The target was a nucleotidyl transferase AbiEii/AbiGii toxin family protein from Actinomycetes.

Target sequence: MAGQTHAVDIGDDDLLPPWTTVFEVARAIDISDWVLVGGLMVQLHARRASIPPPRATKDLDLIADVQTNSSSFGSIGTALTSIGFEVAVPDAHTSPIYRFTRGEEQVDVMVADHLPSGMKPRLRARPAFAVDGGAQALNRRDTFVITSTSGTITIGAPDVLGALIGKGAAYIVDQRDRGRHVEDAALLLASIESVGDLNLTLNASDRKRLRALAFELDANLSPAWLSLAQRDSLRGQRNLALLTEAAKLTTRQR

Starting minibinder: DDDDEEVSEILKNQFDKWVSRFKRRVRAGEISEEQIEKYKDRFASFAEEYGIEFDEEEFEAAL

All structures and binding effects described here, however plausible, were computed and not measured.

## Mutant 1

With p.Val7Leu, p.Lys38Ile and p.Arg42Lys, predicted affinity decreased sharply from the starting design, which remained the current lead. Binder Val7 had packed against target Leu242, Lys38 had grazed target Leu226, and Arg42 had hydrogen-bonded to the target Leu221 backbone. The mutant could not be placed reliably, leaving the cause unresolved.

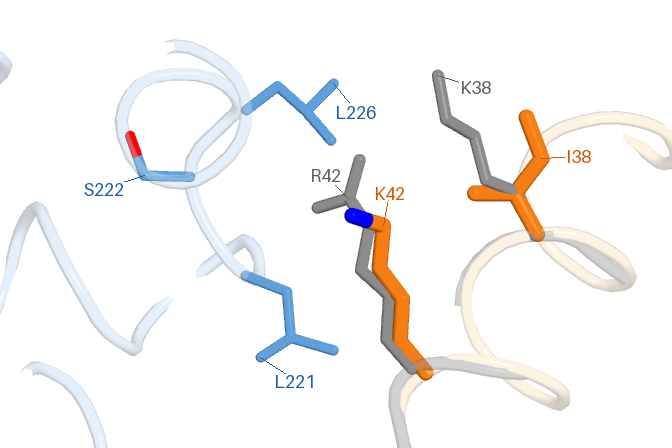
Mutations p.Arg42Lys and p.Lys38Ile, overlaid on the earlier pose near target Leu221, Ser222 and Leu226, with old side chains gray, new ones orange and target residues blue. The close-ups each come from a single predicted structure, whose polar contacts are dashed; the text follows the consensus of the predictions, so the two can differ.

## Mutant 2

The p.Ser45Ala mutant was expected to be a stronger binder and became the current lead. Like serine, alanine only brushed target Gln230 and Leu234. Its greater helix propensity may have steadied the binder's second helix, where Arg42 and Phe43 gained contact with target Asn220.

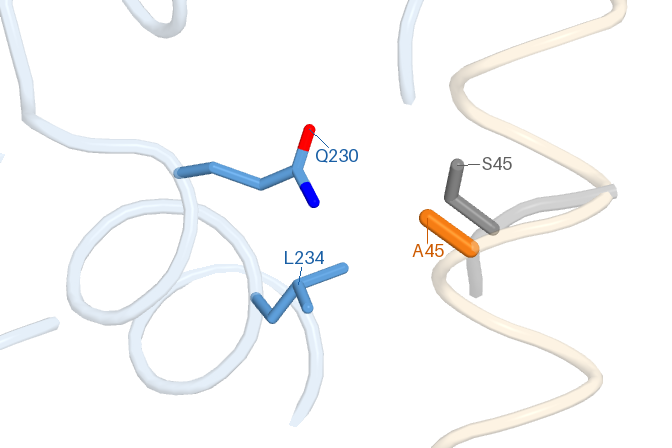
Mutation p.Ser45Ala beside target Gln230 and Leu234.

## Mutant 3

The modelled interaction got weaker with p.Leu11Met and p.Phe43Gln, and both were dropped. Methionine preserved leucine's contacts with target Arg238 and Leu242, while Gln43 replaced aromatic packing on target Asn220 with a hydrogen bond. Binder Tyr39 also lost its bond to the target Leu221 backbone, so the new polar contact may have been insufficient compensation.

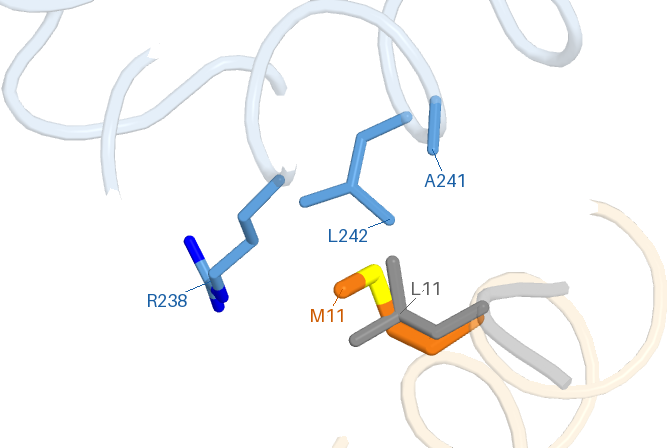
Mutation p.Leu11Met with target Arg238, Ala241 and Leu242.

## Mutant 4

Combining p.Gln14Lys, p.Arg21Ile and p.Phe46Leu gave what was expected to be a far weaker binder, and the current lead stood. No dependable pose emerged. The mutations removed Arg21's salt bridge to target Asp218, shrank the side chain covering target Leu234, Gln237 and Arg238, and introduced a charge beside target Ala241; any could have contributed.

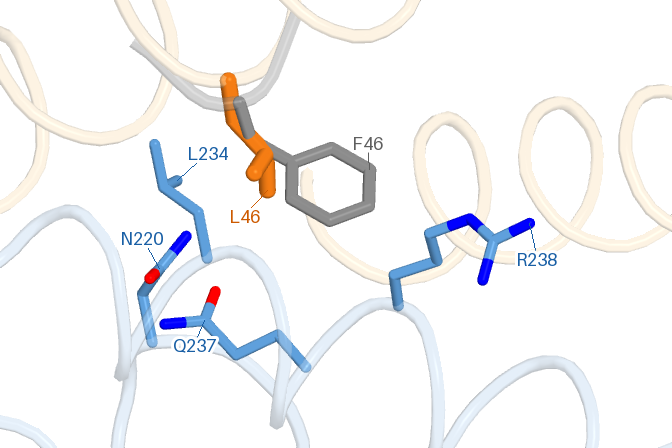
Mutation p.Phe46Leu, overlaid on the earlier pose near target Leu234, Gln237 and Arg238.

## Mutant 5

Predicted affinity increased with p.Trp18Met, p.Arg21His and p.Arg42Leu, which all entered the current lead. Binder positions 18 and 21 gave up polar bonds to target Asp218, with Met18 packing on target Gln237 and His21 on target Ala219. Leu42 also met Gln237, whereas arginine had engaged target Asn220 and Leu226. Binder Gln14 and Lys17 took over bonding to Asp218, suggesting that the smaller side chains collectively allowed a better fit.

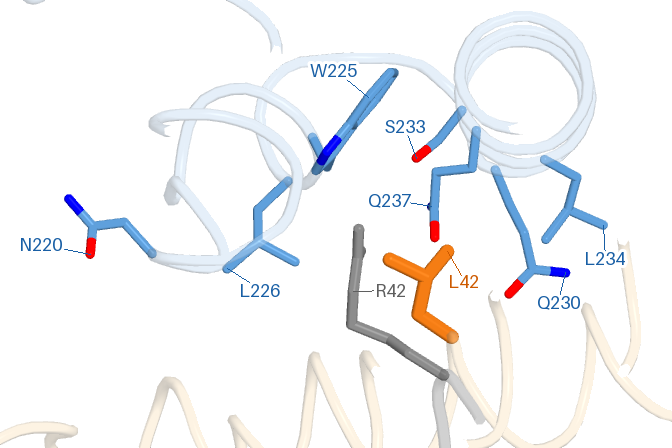
Mutation p.Arg42Leu amid target Asn220, Leu226 and Gln237.

## Mutant 6

After p.Gln35Met, p.Ala45Val and p.Glu49Leu, the modelled interaction got much weaker, and none was kept. Binder Gln35 had rested on target Leu226, and Ala45 and Glu49 on target Leu234. Branched valine may have crowded its site or strained the helix, but without a credible pose this remained conjecture.

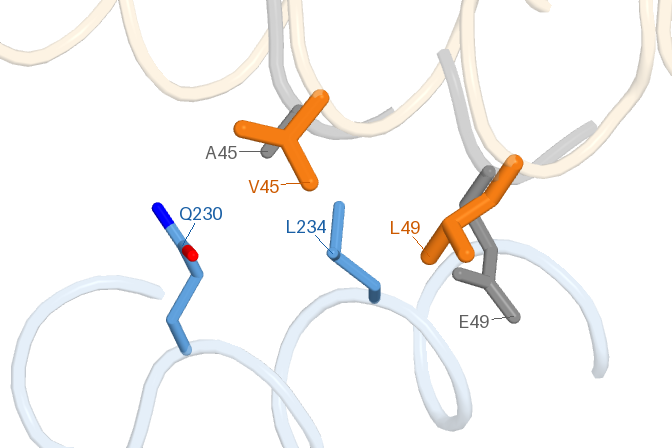
Mutations p.Ala45Val and p.Glu49Leu near target Gln230 and Leu234.

## Mutant 7

The pair p.Lys17Arg and p.Tyr39Trp produced what was expected to be a stronger binder, which became the current lead. Arg17 maintained the salt bridge to target Asp218. Trp39 gave up tyrosine's hydrogen bonds to the target backbone at Leu221 and Ser222, but added target Trp225 to its packing against Leu221 and Leu226. The larger ring plausibly suited this hydrophobic patch.

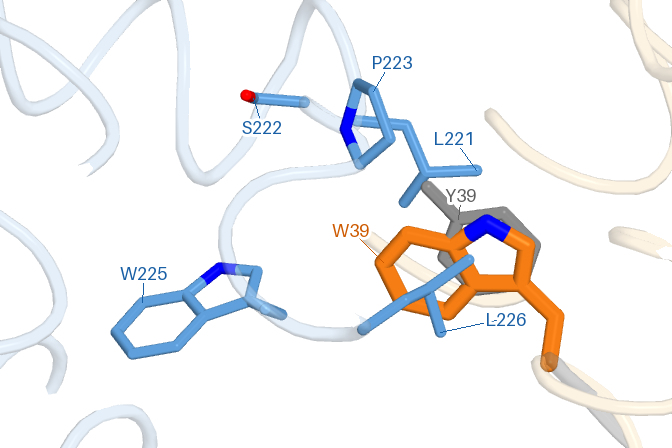
Mutation p.Tyr39Trp against target Leu221, Trp225 and Leu226.

## Mutant 8

Predicted affinity decreased with p.Ile10Val and p.Tyr50Glu, so the current lead was retained. Valine still reached target Ala241, Leu242 and Glu245. Glu50 formed a salt bridge with target Arg238, but lost tyrosine's packing and backbone hydrogen bond at target Leu234. Charge pairing apparently did not offset the reduced nonpolar surface.

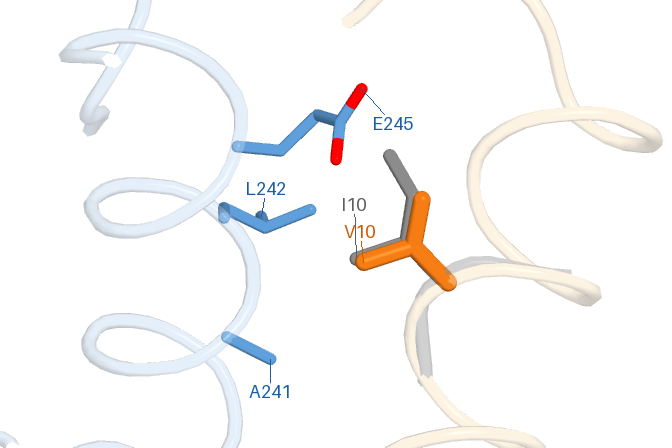
Mutation p.Ile10Val facing target Ala241, Leu242 and Glu245.

## Mutant 9

On its own, p.Phe22Ile made the modelled interaction far weaker and was discarded. Both residues packed against target Leu221, while binder His21 gained hydrogen bonds to the target backbone and Tyr50 lost packing on target Leu234. These shifts hardly explained so large a decline; branching close to the backbone may have disturbed the binder's first helix.

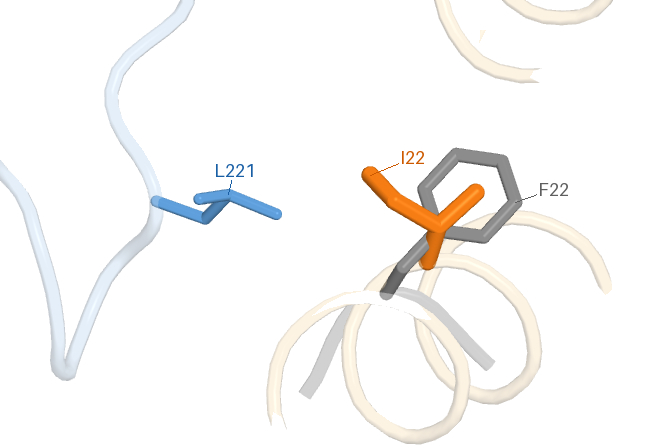
Mutation p.Phe22Ile next to target Leu221.

## Mutant 10

A mutant carrying p.Ile31Pro and p.Tyr50Ser was expected to be a much weaker binder and was set aside. Ser50 hydrogen-bonded to target Arg238 but no longer reached target Leu234. Binder loop position 31 made no stable target contact before or after, although proline might have altered how the helices sat together.

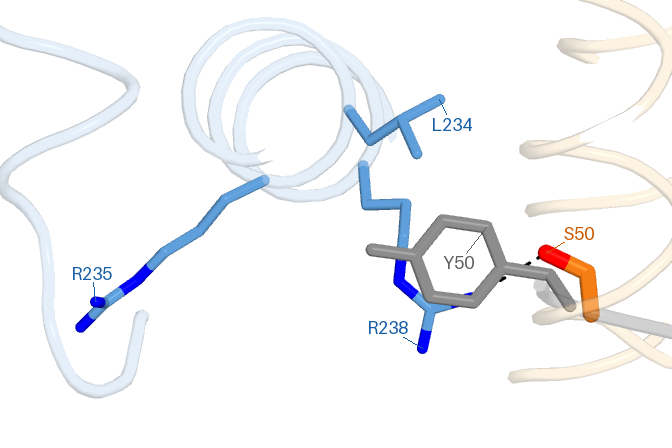
Mutation p.Tyr50Ser near target Leu234, Arg235 and Arg238.

## Mutant 11

With p.Gln14Gly and p.Tyr50Gln, predicted affinity decreased steeply, leaving the current lead in place. Glycine lost the contact with target Ala241 and probably loosened the first helix. Gln50 hydrogen-bonded to target Arg238, but both it and binder Glu49 lost contact with target Leu234.

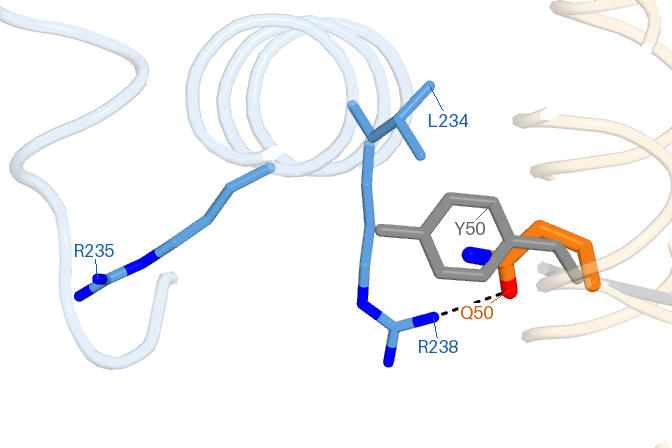
Mutation p.Tyr50Gln near target Leu234, Arg235 and Arg238.

## Mutant 12

The mutations p.Ile10Leu, p.Glu49Tyr and p.Tyr50Phe weakened the modelled interaction and were not adopted. Leu10 kept target Glu245 but lost Ala241 and Leu242, suggesting a poorer shape match. Tyr49 and Phe50 both still packed on target Leu234, although phenylalanine lacked the hydroxyl to bond with its backbone.

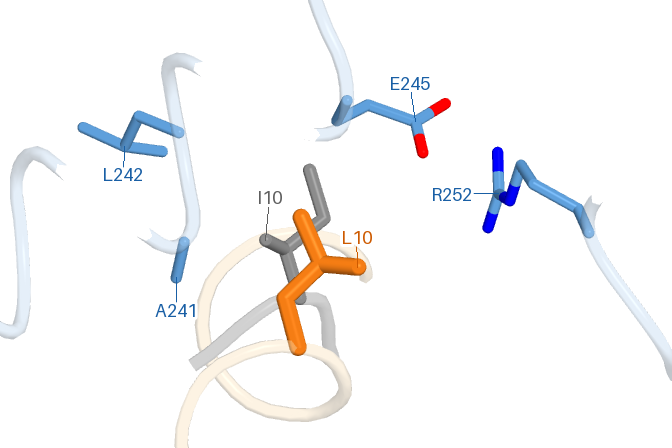
Mutation p.Ile10Leu with target Ala241, Leu242 and Glu245.

## Mutant 13

Introducing p.Asp2Phe and p.Gln14His increased predicted affinity, and this mutant became the current lead. Asp2 had made no lasting contact, whereas phenylalanine packed against target Glu245 and Ala246 and removed a negative charge near that glutamate. His14 retained contact with target Ala241 and added packing and a hydrogen bond at target Gln237. Either mutation could have driven the gain.

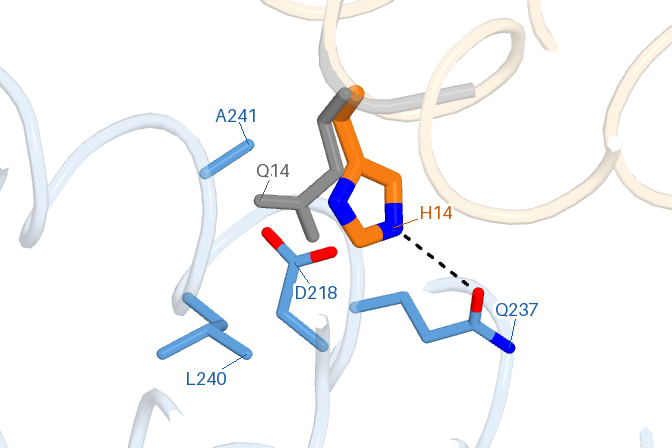
Mutation p.Gln14His beside target Gln237 and Ala241.

## Mutant 14

Predicted affinity was essentially unchanged by p.Leu11Gln and p.Phe22Leu, which were not carried forward. Gln11 still lay against target Arg238 and Leu22 against target Leu221, while binder His21 gained a hydrogen bond to target Asp218. The tolerance of leucine suggested that isoleucine had suffered at position 22 from its shape more than from lacking a ring.

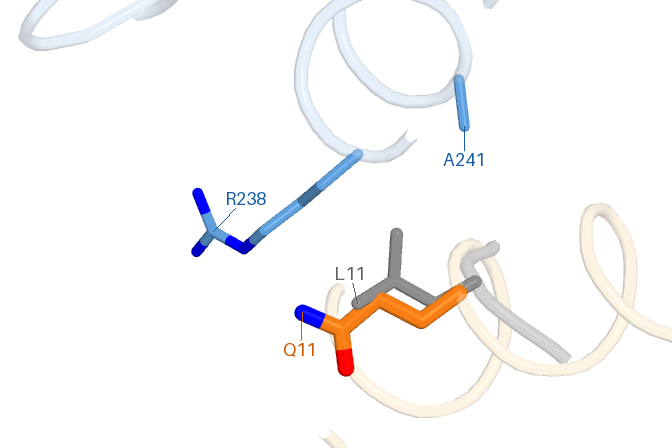
Mutation p.Leu11Gln near target Arg238 and Ala241.

## Mutant 15

With p.Leu11Tyr and p.Tyr50Thr, the modelled interaction stayed about as strong, and the current lead was kept. Thr50 left target Leu234 and only skimmed Arg238. However, Tyr11 reached target Leu242 as well as Arg238, binder Phe46 and Glu49 engaged Arg238, and binder Leu42 met Leu234. These additions may have compensated for the missing Tyr50.

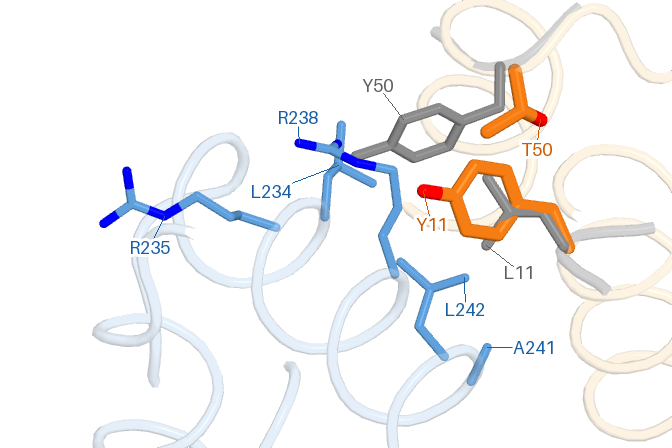
Mutations p.Leu11Tyr and p.Tyr50Thr around target Leu234, Arg238 and Leu242.

## Mutant 16

The combination of p.Met18Ile, p.Asp41Thr and p.Phe46Tyr was expected to bind about as well as the current lead and did not replace it. Ile18 kept target Leu221 but lost Asp218, position 41 remained marginal beside target Gln230, and Tyr46 preserved packing on target Leu234 and Gln237. Extra packing by binder Leu42 perhaps balanced the loss of His14's hydrogen bond.

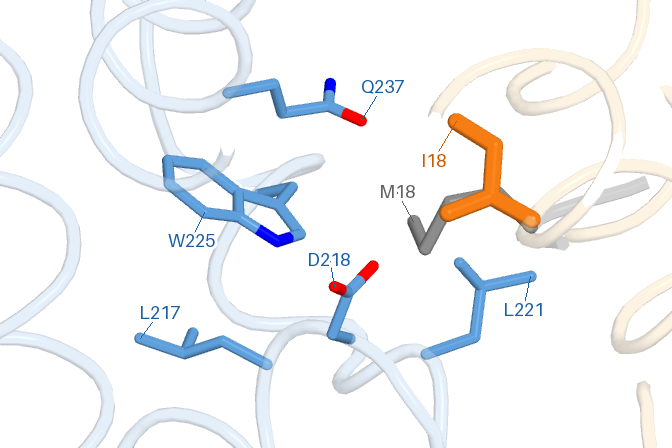
Mutation p.Met18Ile near target Asp218 and Leu221.

## Mutant 17

The modelled interaction got weaker with p.Ile10Val and p.Trp39Tyr, and neither was retained. Val10 kept isoleucine's partners. Tyr39 regained backbone hydrogen bonds to target Leu221 and Ser222 but lost Trp225, and binder His14 lost its bond to target Gln237. This fitted a preference for tryptophan, although valine had also featured in an earlier decline.

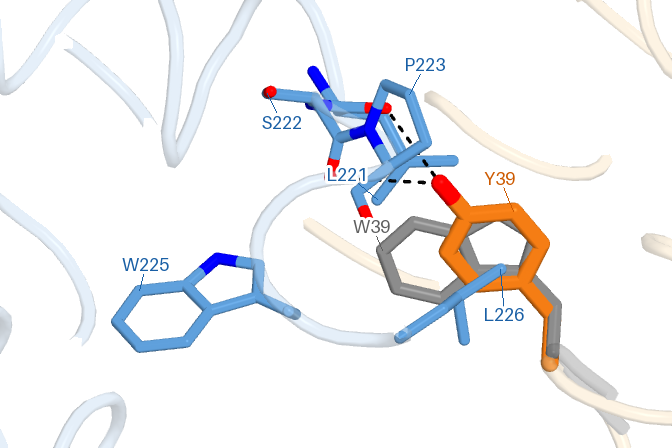
Mutation p.Trp39Tyr with target Leu221, Ser222, Trp225 and Leu226.

## Mutant 18

The single mutation p.Gln35Leu left predicted affinity much the same and was not adopted. Leucine made only glancing contact with target Leu226, against which glutamine had packed, so added hydrophobicity seemed to offer little here.

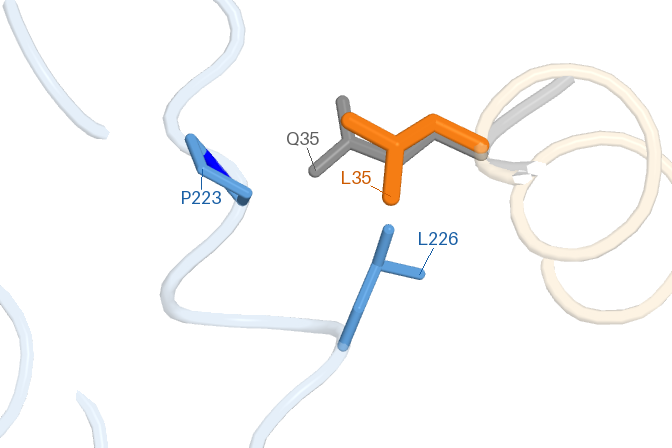
Mutation p.Gln35Leu near target Pro223 and Leu226.

## Final design and target preferences

Mutant 13 was the best overall, with a confidently modelled interface and far higher predicted affinity than the starting design. It carried p.Asp2Phe, p.Gln14His, p.Lys17Arg, p.Trp18Met, p.Arg21His, p.Tyr39Trp, p.Arg42Leu and p.Ser45Ala.

Final sequence: DFDDEEVSEILKNHFDRMVSHFKRRVRAGEISEEQIEKWKDLFAAFAEEYGIEFDEEEFEAAL

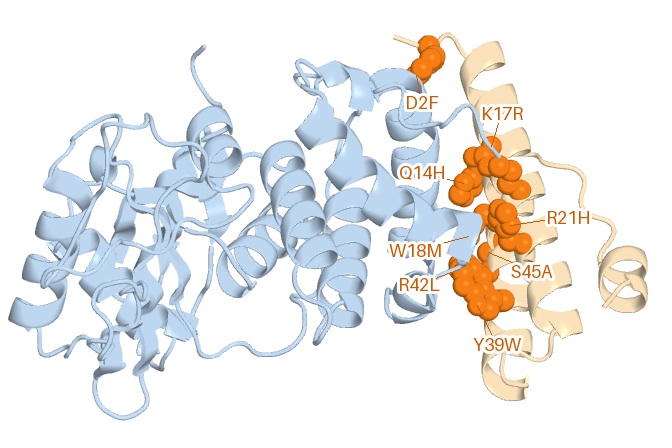
The final complex, with the target pale blue, the binder pale orange and side chains that differ from the start as orange spheres.

The predictions favored broad nonpolar coverage with a few polar anchors, though most preferences were inferred from combined mutations. Around target Leu221, Trp225 and Leu226, they favored binder Trp39, with phenylalanine or leucine at 22 and a medium-sized hydrophobic residue at 18. Target Leu234, Gln237 and Arg238 were best served by a small Ala45, an aromatic residue at 46 and Tyr50. Binder Ile10 and Phe2 covered the stretch from target Ala241 to Ala246. The polar anchors were binder Arg17, paired with target Asp218, and His14, bonded to target Gln237. Binder positions 11 and 35 appeared more permissive.

The predictions argued against isoleucine at binder position 22 and, less directly, against valine or leucine at 10, glycine at 14, and replacing Tyr50 without compensating contacts nearby. Trading ring packing for a hydrogen bond or salt bridge generally accompanied lower predicted affinity.